A helical minibinder against glycine cleavage system H protein

The surface of glycine cleavage system H protein covered by this binder was a patch of beta strands, bordered by loops and a short helical stretch. It offered an exposed phenylalanine and several valines and alanines, with acidic side chains among and around them.

Target sequence: MTTYYTAEHEWIRVEGDVGTVGITKFAAEKLGDVVFVELPDAGKKVKKEGDMAVVESVKAASDVYAPVSGDVVEANASIVDDPATVNADPEGGGWFVKLKLLNAGELSGLMDKAAYDKFCAEQ

Starting sequence of the 89-residue minibinder: SSKKKKKLKKLQKKAFKYIKKSKEFQKALKKILKKSKKLSKKEVRKLFVEEMQKLQEKNPGIDKDFFLAIYYVMTKLLLKKIKLAKAAQ

Here is the predicted structure of the unmutated complex.
Amino acid sequence: MTTYYTAEHEWIRVEGDVGTVGITKFAAEKLGDVVFVELPDAGKKVKKEGDMAVVESVKAASDVYAPVSGDVVEANASIVDDPATVNADPEGGGWFVKLKLLNAGELSGLMDKAAYDKFCAEQ
Amino acid sequence: SSKKKKKLKKLQKKAFKYIKKSKEFQKALKKILKKSKKLSKKEVRKLFVEEMQKLQEKNPGIDKDFFLAIYYVMTKLLLKKIKLAKAAQ
């Protein structure tokens, strides 16, 4: 139940060896209206900082990077069917994937909430 | 919720019918598909966003929620057409 943040505005909430991943409220607000989300299939392997998903808004298409290396165990069909959920609830129901973590040590390089808030304030 | 999900599906169905009858939106799909043969996936996504911005500017009478539904349906149509074009090779 610990949430970590990347400089690319991804979040990961870790419970055991599974992390739920999405984009932050800060990122969702900067993107504007999200109109399309492309998610990896279950079973795909992702690497820390590697390509994981694509989010398209009325303003831009942006890559979403994996916060840590892992195996995709679930992708959120709800945001594929209703991309506006990413704007409405980015850090809750707007989650992107669940990863089975390969190396929990990779979390040590990520920000906690306080560090992330400071990072965003200086942007 | 079931009520919100039904409303969204109805709006997407209306958007699909709108796109089918619109020469302007159909022309945009054909243009993007043609150019996609020479572009990377990332470049195609960028082109699509730019074309949808132009279509929105040309159609200010379309309300926001309906245009977002059009955008969603346009994306799915484009991806299907690219997939079918690859399968035909």

All structures here were computed, and every effect on binding was a judgment drawn from a predicted interface, not a measurement.

At the start, the binder's first helix touched target Asp82. Its third helix ran from target Glu38 across the stretch between Val54 and Asp63, and its fourth covered target Asp33, Val35, Phe36 and Pro83. Each step made substitutions in the current lead, meaning the best binder up to that point.

The first step put histidine in place of Lys4, histidine in place of Tyr72 and serine in place of Thr75. Lys4 had only grazed target Asp82, Tyr72 had touched target Pro83 and hydrogen-bonded to the Val80 backbone, and Thr75 had rested on target Phe36. Predicted affinity increased greatly, and this became the current lead. His4 hydrogen-bonded to target Asp82, His72 to the backbone of target Val35, and Ser75 to target Glu56, while the Pro83 and Phe36 contacts survived. Binder Gln12 also gained a hydrogen bond to the backbone of target Asp81. Adding polar bonds while preserving packing probably helped, though no single substitution could be credited.

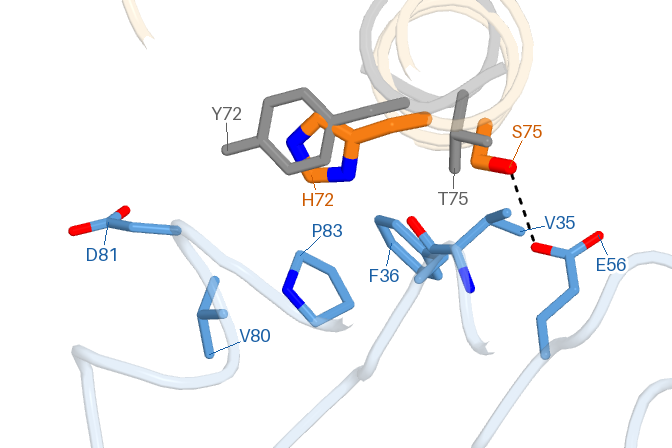
Histidine in place of Tyr72 and serine in place of Thr75 near target Val35, Phe36, Glu56 and Pro83, with old side chains gray, new ones orange and target residues blue. Only one of the repeated predictions is pictured each time, with dashes for its possible hydrogen bonds; some don't hold up in repeat predictions, and the text doesn't count them.

Next came isoleucine in place of Leu8, lysine in place of Arg45 and glutamine in place of Ser75. Leu8 had leaned on target Asp82, Arg45 had lain across target Val54 and Ala61 with a salt bridge to Asp63, and Ser75 had met target Phe36 and Glu56. The variant ranked far lower and could not be placed reliably on the target. Lysine kept the charge, so altered shape or reach at any of these sites may have been responsible.

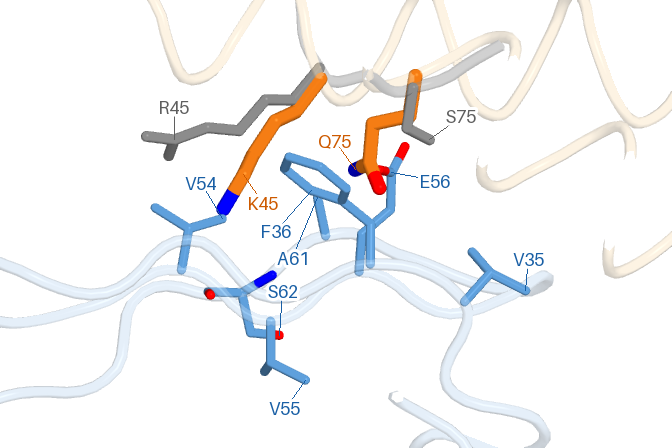
Lysine in place of Arg45 and glutamine in place of Ser75, overlaid on the earlier pose near target Phe36, Val54 and Glu56.

The third step tried tyrosine in place of Gln12 and tryptophan in place of His72. The old residues had hydrogen-bonded to the target backbone at Asp81 and Val35, respectively. The modelled interaction got much weaker, leaving no dependable binding arrangement. The bulkier rings perhaps could not fit so close to the backbone.

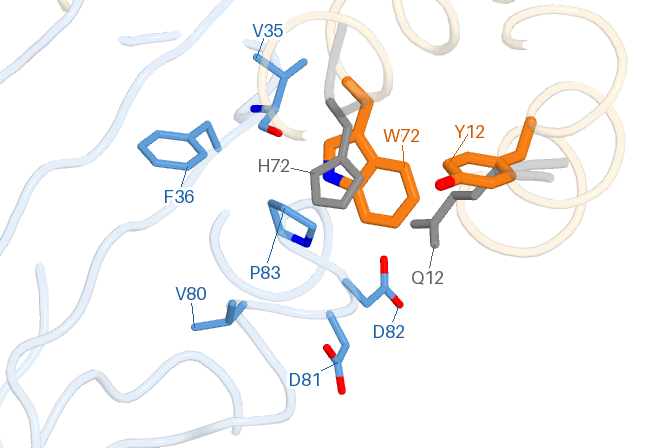
Tyrosine in place of Gln12 and tryptophan in place of His72, near target Val35, Asp81 and Pro83.

Tyrosine in place of His4 then changed only the hydrogen-bond partner of target Asp82. This was predicted to diminish binding sharply, and the binder's position became uncertain. Tyrosine can also donate a hydrogen bond, but its longer reach may have been a poor match for that carboxylate.

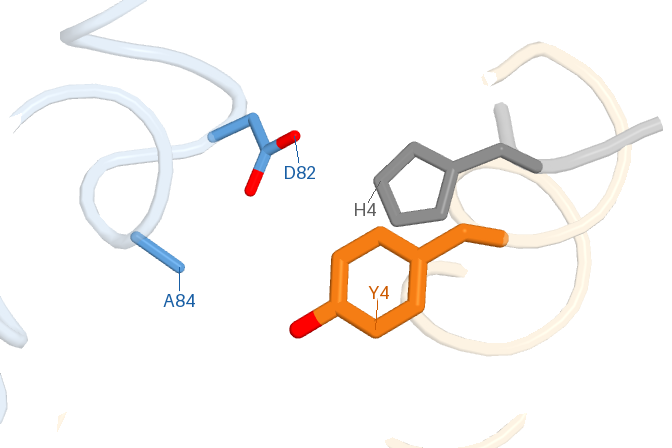
Tyrosine in place of His4, near target Asp82 and Ala84.

The fifth step put tryptophan in place of Arg45, which had contacted target Val54, Ala61 and Asp63. Predicted affinity decreased steeply. No trustworthy pose emerged, but a neutral ring cannot form a salt bridge, which was a likely part of the cost.

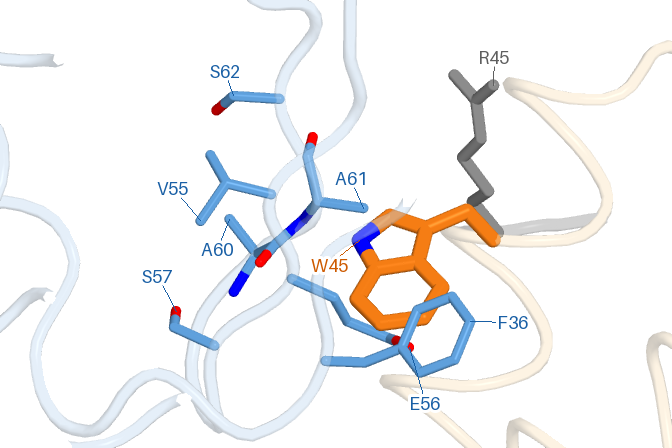
Tryptophan in place of Arg45, overlaid on the earlier pose near target Phe36, Glu56 and Ala61.

Valine in place of Ala28, in the second helix, came together with alanine in place of Leu84, in the fourth. Neither old residue had made lasting contact with the target. The pair was predicted to boost binding greatly and was carried forward. The new residues also stayed clear of the target, and binder Tyr71 lost a hydrogen bond to the backbone of target Ser57. The contacts did not explain the gain, although a change in the binder's own packing was possible.

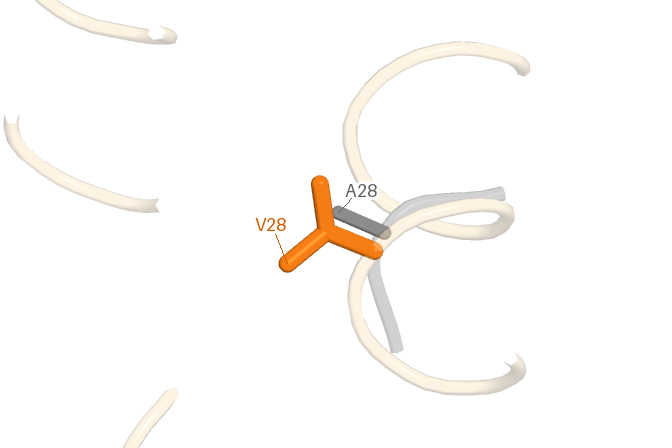
Valine in place of Ala28, with no target residue close enough to draw.

The seventh step put arginine in place of Gln56, a third-helix residue with no regular target partner. The ranking hardly moved, and the current lead stayed. Arginine found no partner either, suggesting that added positive charge alone offered little here.

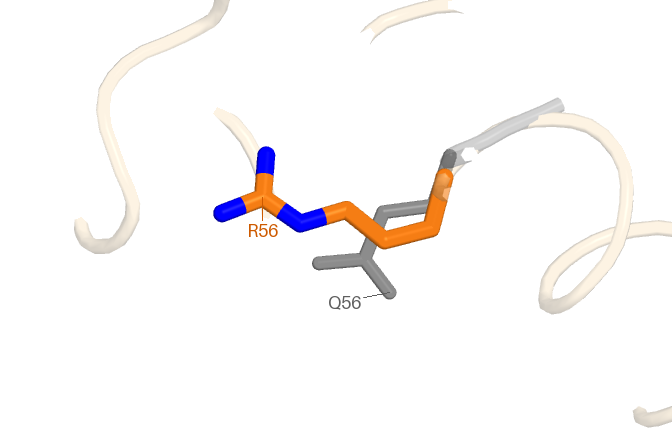
Arginine in place of Gln56, with no target residue within drawing range.

Glutamine in place of Leu8, aspartate in place of Lys42 and leucine in place of Phe48 followed. Leu8 had touched target Asp82, Lys42 had formed a salt bridge with target Asp63, and Phe48 had lain against target Glu56. The combination was predicted to destabilize the complex severely, and its contacts could not be assigned. Repulsion between the new aspartate and target Asp63 was plausible, as was lost packing.

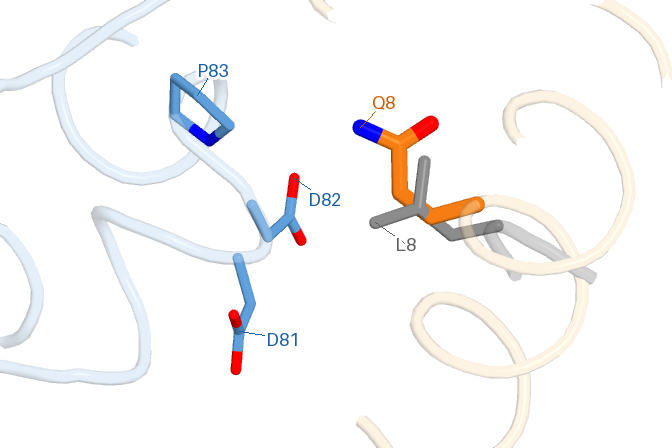
Glutamine in place of Leu8, overlaid on the earlier pose near target Asp81, Asp82 and Pro83.

The ninth step put histidine in place of Tyr71, whose ring had sat against target Val35 and Val58. The modelled interaction got stronger, making this the current lead. His71 kept the Val35 contact and hydrogen-bonded to target Glu56. Elsewhere, binder Lys41 gained a salt bridge to target Glu38, and binder Val49 reached target Glu56. The smaller polar ring seemed to suit a site where a valine lay beside a carboxylate.

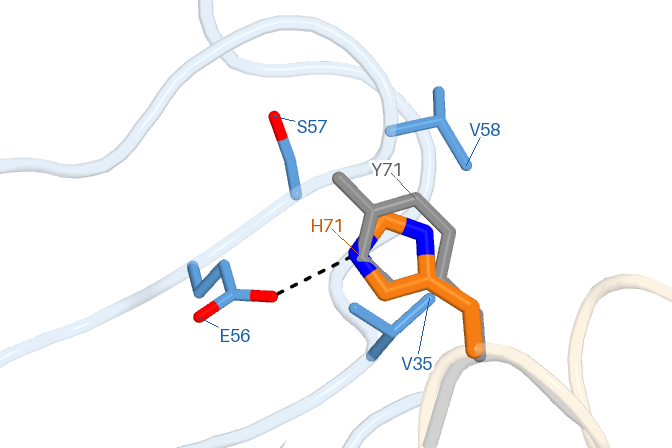
Histidine in place of Tyr71, near target Val35, Glu56 and Val58.

Glutamate in place of Val49 was paired with aspartate in place of Leu79. Val49 had nestled against target Glu56, Lys59 and Ala60, and Leu79 against target Phe36 and Glu38. This design ranked far lower, with no reliable placement. Both substitutions traded nonpolar packing for negative charge near a target glutamate, probably inviting repulsion.

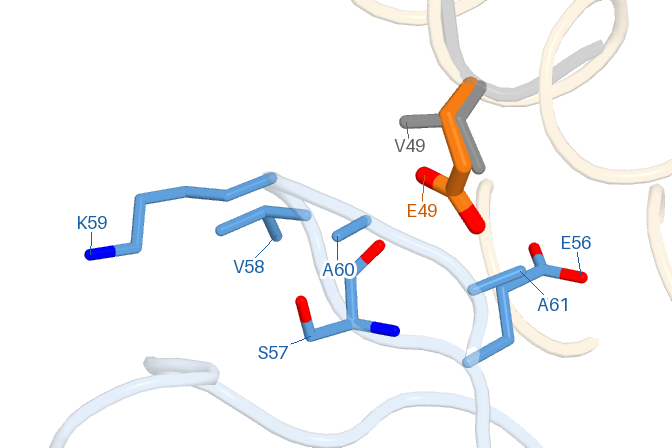
Glutamate in place of Val49, overlaid on the earlier pose near target Glu56, Lys59 and Ala60.

The eleventh step put phenylalanine in place of Leu8, which had touched target Asp82, and glutamate in place of Arg45, which by then bridged target Glu38 and Asp63. Predicted affinity decreased greatly, and the pose was unresolved. Reversing the charge between two acids was the likeliest cause, though the larger ring may have contributed.

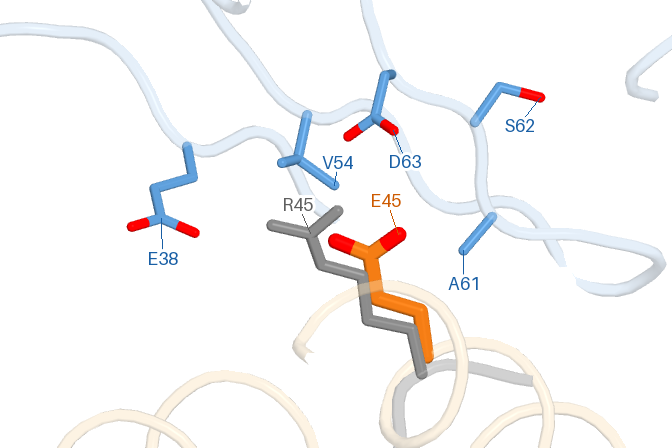
Glutamate in place of Arg45, overlaid on the earlier pose near target Glu38 and Asp63.

Then came proline in place of Val49, isoleucine in place of Leu68 and alanine in place of Ser75. On the target, Val49 had touched Glu56, Lys59 and Ala60, Leu68 had met Asp33, and Ser75 had contacted Phe36 and Glu56. The modelled interaction got weaker. Most packing survived, but Pro49 no longer reached Lys59, Ala75 could not hydrogen-bond to Glu56, and binder Lys41 lost its salt bridge. The missing hydroxyl or proline's strain on the helix could have accounted for the decline.

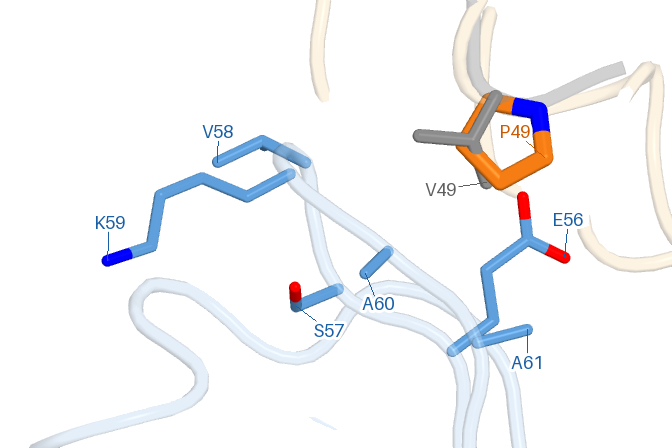
Proline in place of Val49, near target Glu56, Lys59 and Ala60.

Valine in place of Leu79 shortened a side chain that had touched target Phe36 and Glu38. Predicted affinity was essentially unchanged, and leucine was retained. Valine reached only Phe36, which suggested that the packing against Glu38 was dispensable.

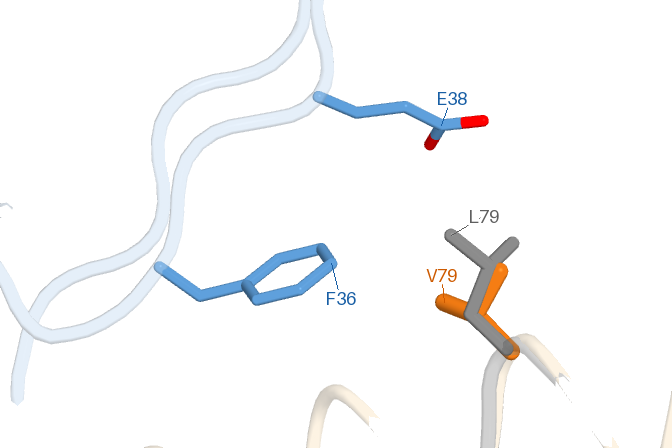
Valine in place of Leu79, near target Phe36 and Glu38.

The fourteenth step combined tryptophan in place of Arg45 with glutamine in place of Lys76. Arg45 had paired with target Glu38 and Asp63, and Lys76 had rested on target Phe36. The variant ranked lower. This time tryptophan had a defined position, against target Phe36, Val54 and Glu56, while Gln76 kept the Phe36 contact. Aromatic packing apparently did not repay the lost salt bridges.

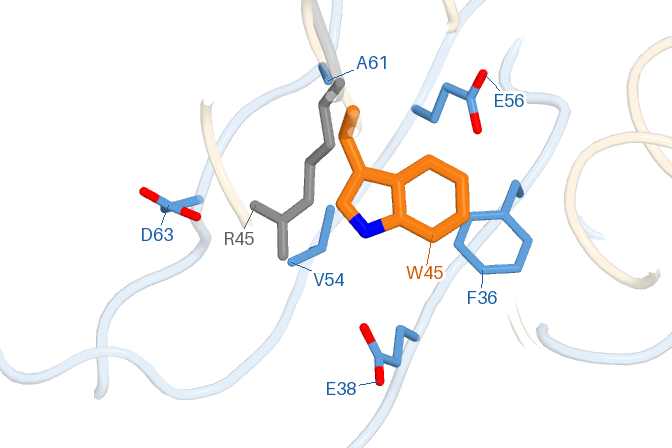
Tryptophan in place of Arg45, near target Phe36, Glu38, Val54 and Asp63.

Glutamine in place of Lys41 neutralized a salt-bridge partner of target Glu38. The design ranked about level with the current lead and was not adopted. Gln41 made no persistent contact, so that bridge seemed expendable, perhaps because binder Arg45 also paired with Glu38.

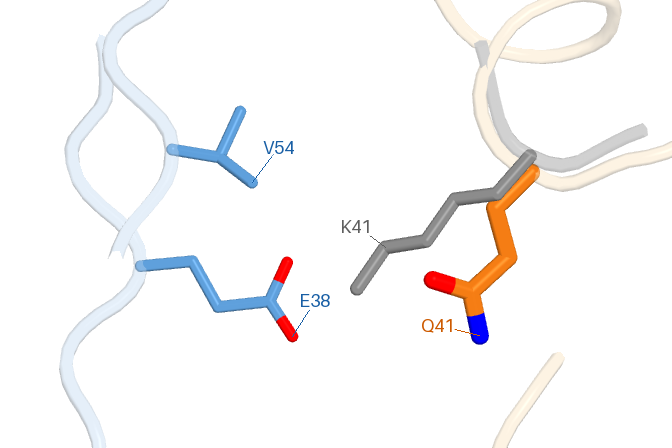
Glutamine in place of Lys41, near target Glu38 and Val54.

Lysine in place of Leu79 revisited the contact with target Phe36 and Glu38. The modelled interaction stayed about as strong, and leucine again remained. Lysine kept both contacts and formed a salt bridge with Glu38, but binder Lys41 lost its own, so one bridge may simply have replaced another.

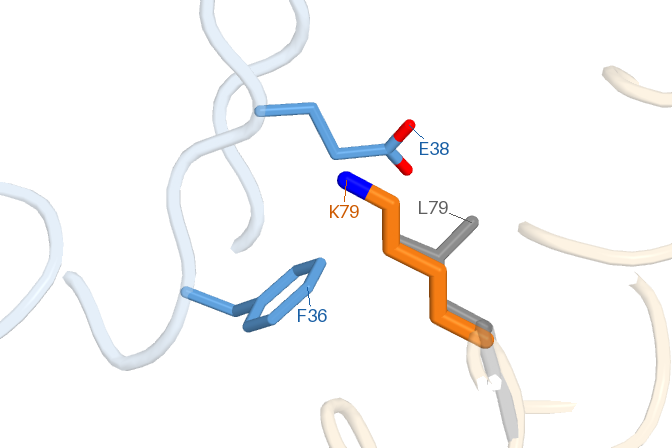
Lysine in place of Leu79, near target Phe36 and Glu38.

The seventeenth step put tyrosine in place of Arg45, the partner of target Glu38 and Asp63, and tyrosine in place of His72, which had touched target Val35 and Pro83. This was predicted to diminish binding. Tyr45 still covered target Val54 and Ala61 but offered only a hydrogen bond to Glu38. Tyr72 lay against target Phe36 and Pro83, and its backbone partner was Val80 instead of Val35. The lost salt bridges probably mattered, although the two effects could not be separated.

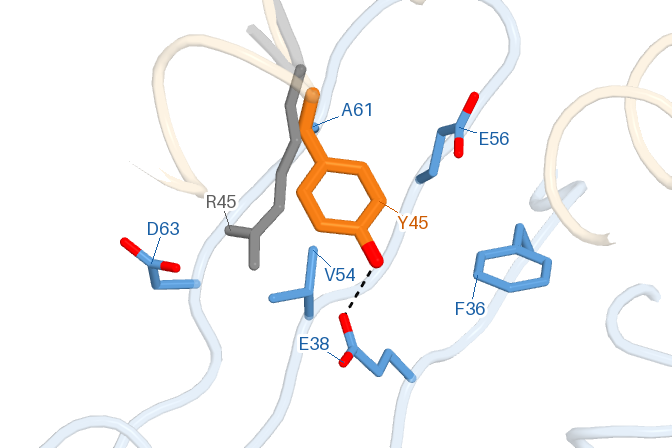
Tyrosine in place of Arg45, near target Glu38, Val54, Ala61 and Asp63.

The best design overall came from the ninth step and carried His4, Val28, His71, His72, Ser75 and Ala84. It ranked far higher than the start, with a confidently predicted interface.

Final sequence: SSKHKKKLKKLQKKAFKYIKKSKEFQKVLKKILKKSKKLSKKEVRKLFVEEMQKLQEKNPGIDKDFFLAIHHVMSKLLLKKIKAAKAAQ

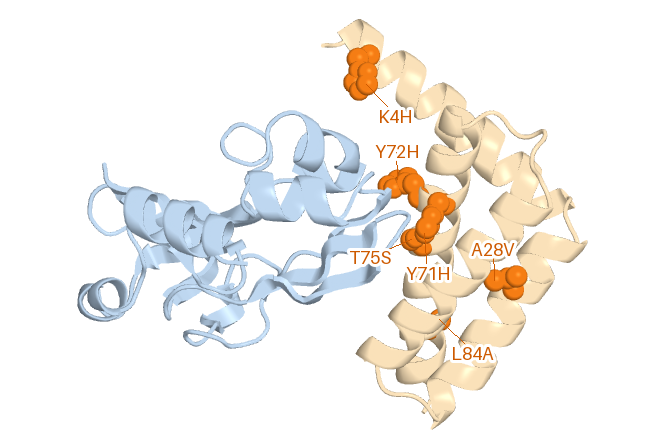
The whole final complex, with the target pale blue, the binder pale orange and side chains that differ from the start as orange spheres.

Against this target, the predictions favored compact hydrogen-bonding side chains: binder His4 at target Asp82, His71 and Ser75 at target Glu56, and His72 and Gln12 along the target backbone. Of these, only positions 4 and 71 were tested alone. They also favored arginine at binder position 45, lying over target Val54 and Ala61 while pairing with Glu38 and Asp63, since every variant that replaced it ranked lower. Binder Leu8, Phe48, Val49, Leu68 and Leu79 supplied nonpolar packing, and Val28 with Ala84 helped as a pair from outside the interface. Binder positions 41, 56 and 79 tolerated some change. The predictions argued against acidic residues facing the target's carboxylates, and against large aromatic rings at binder positions 4, 45 and 72.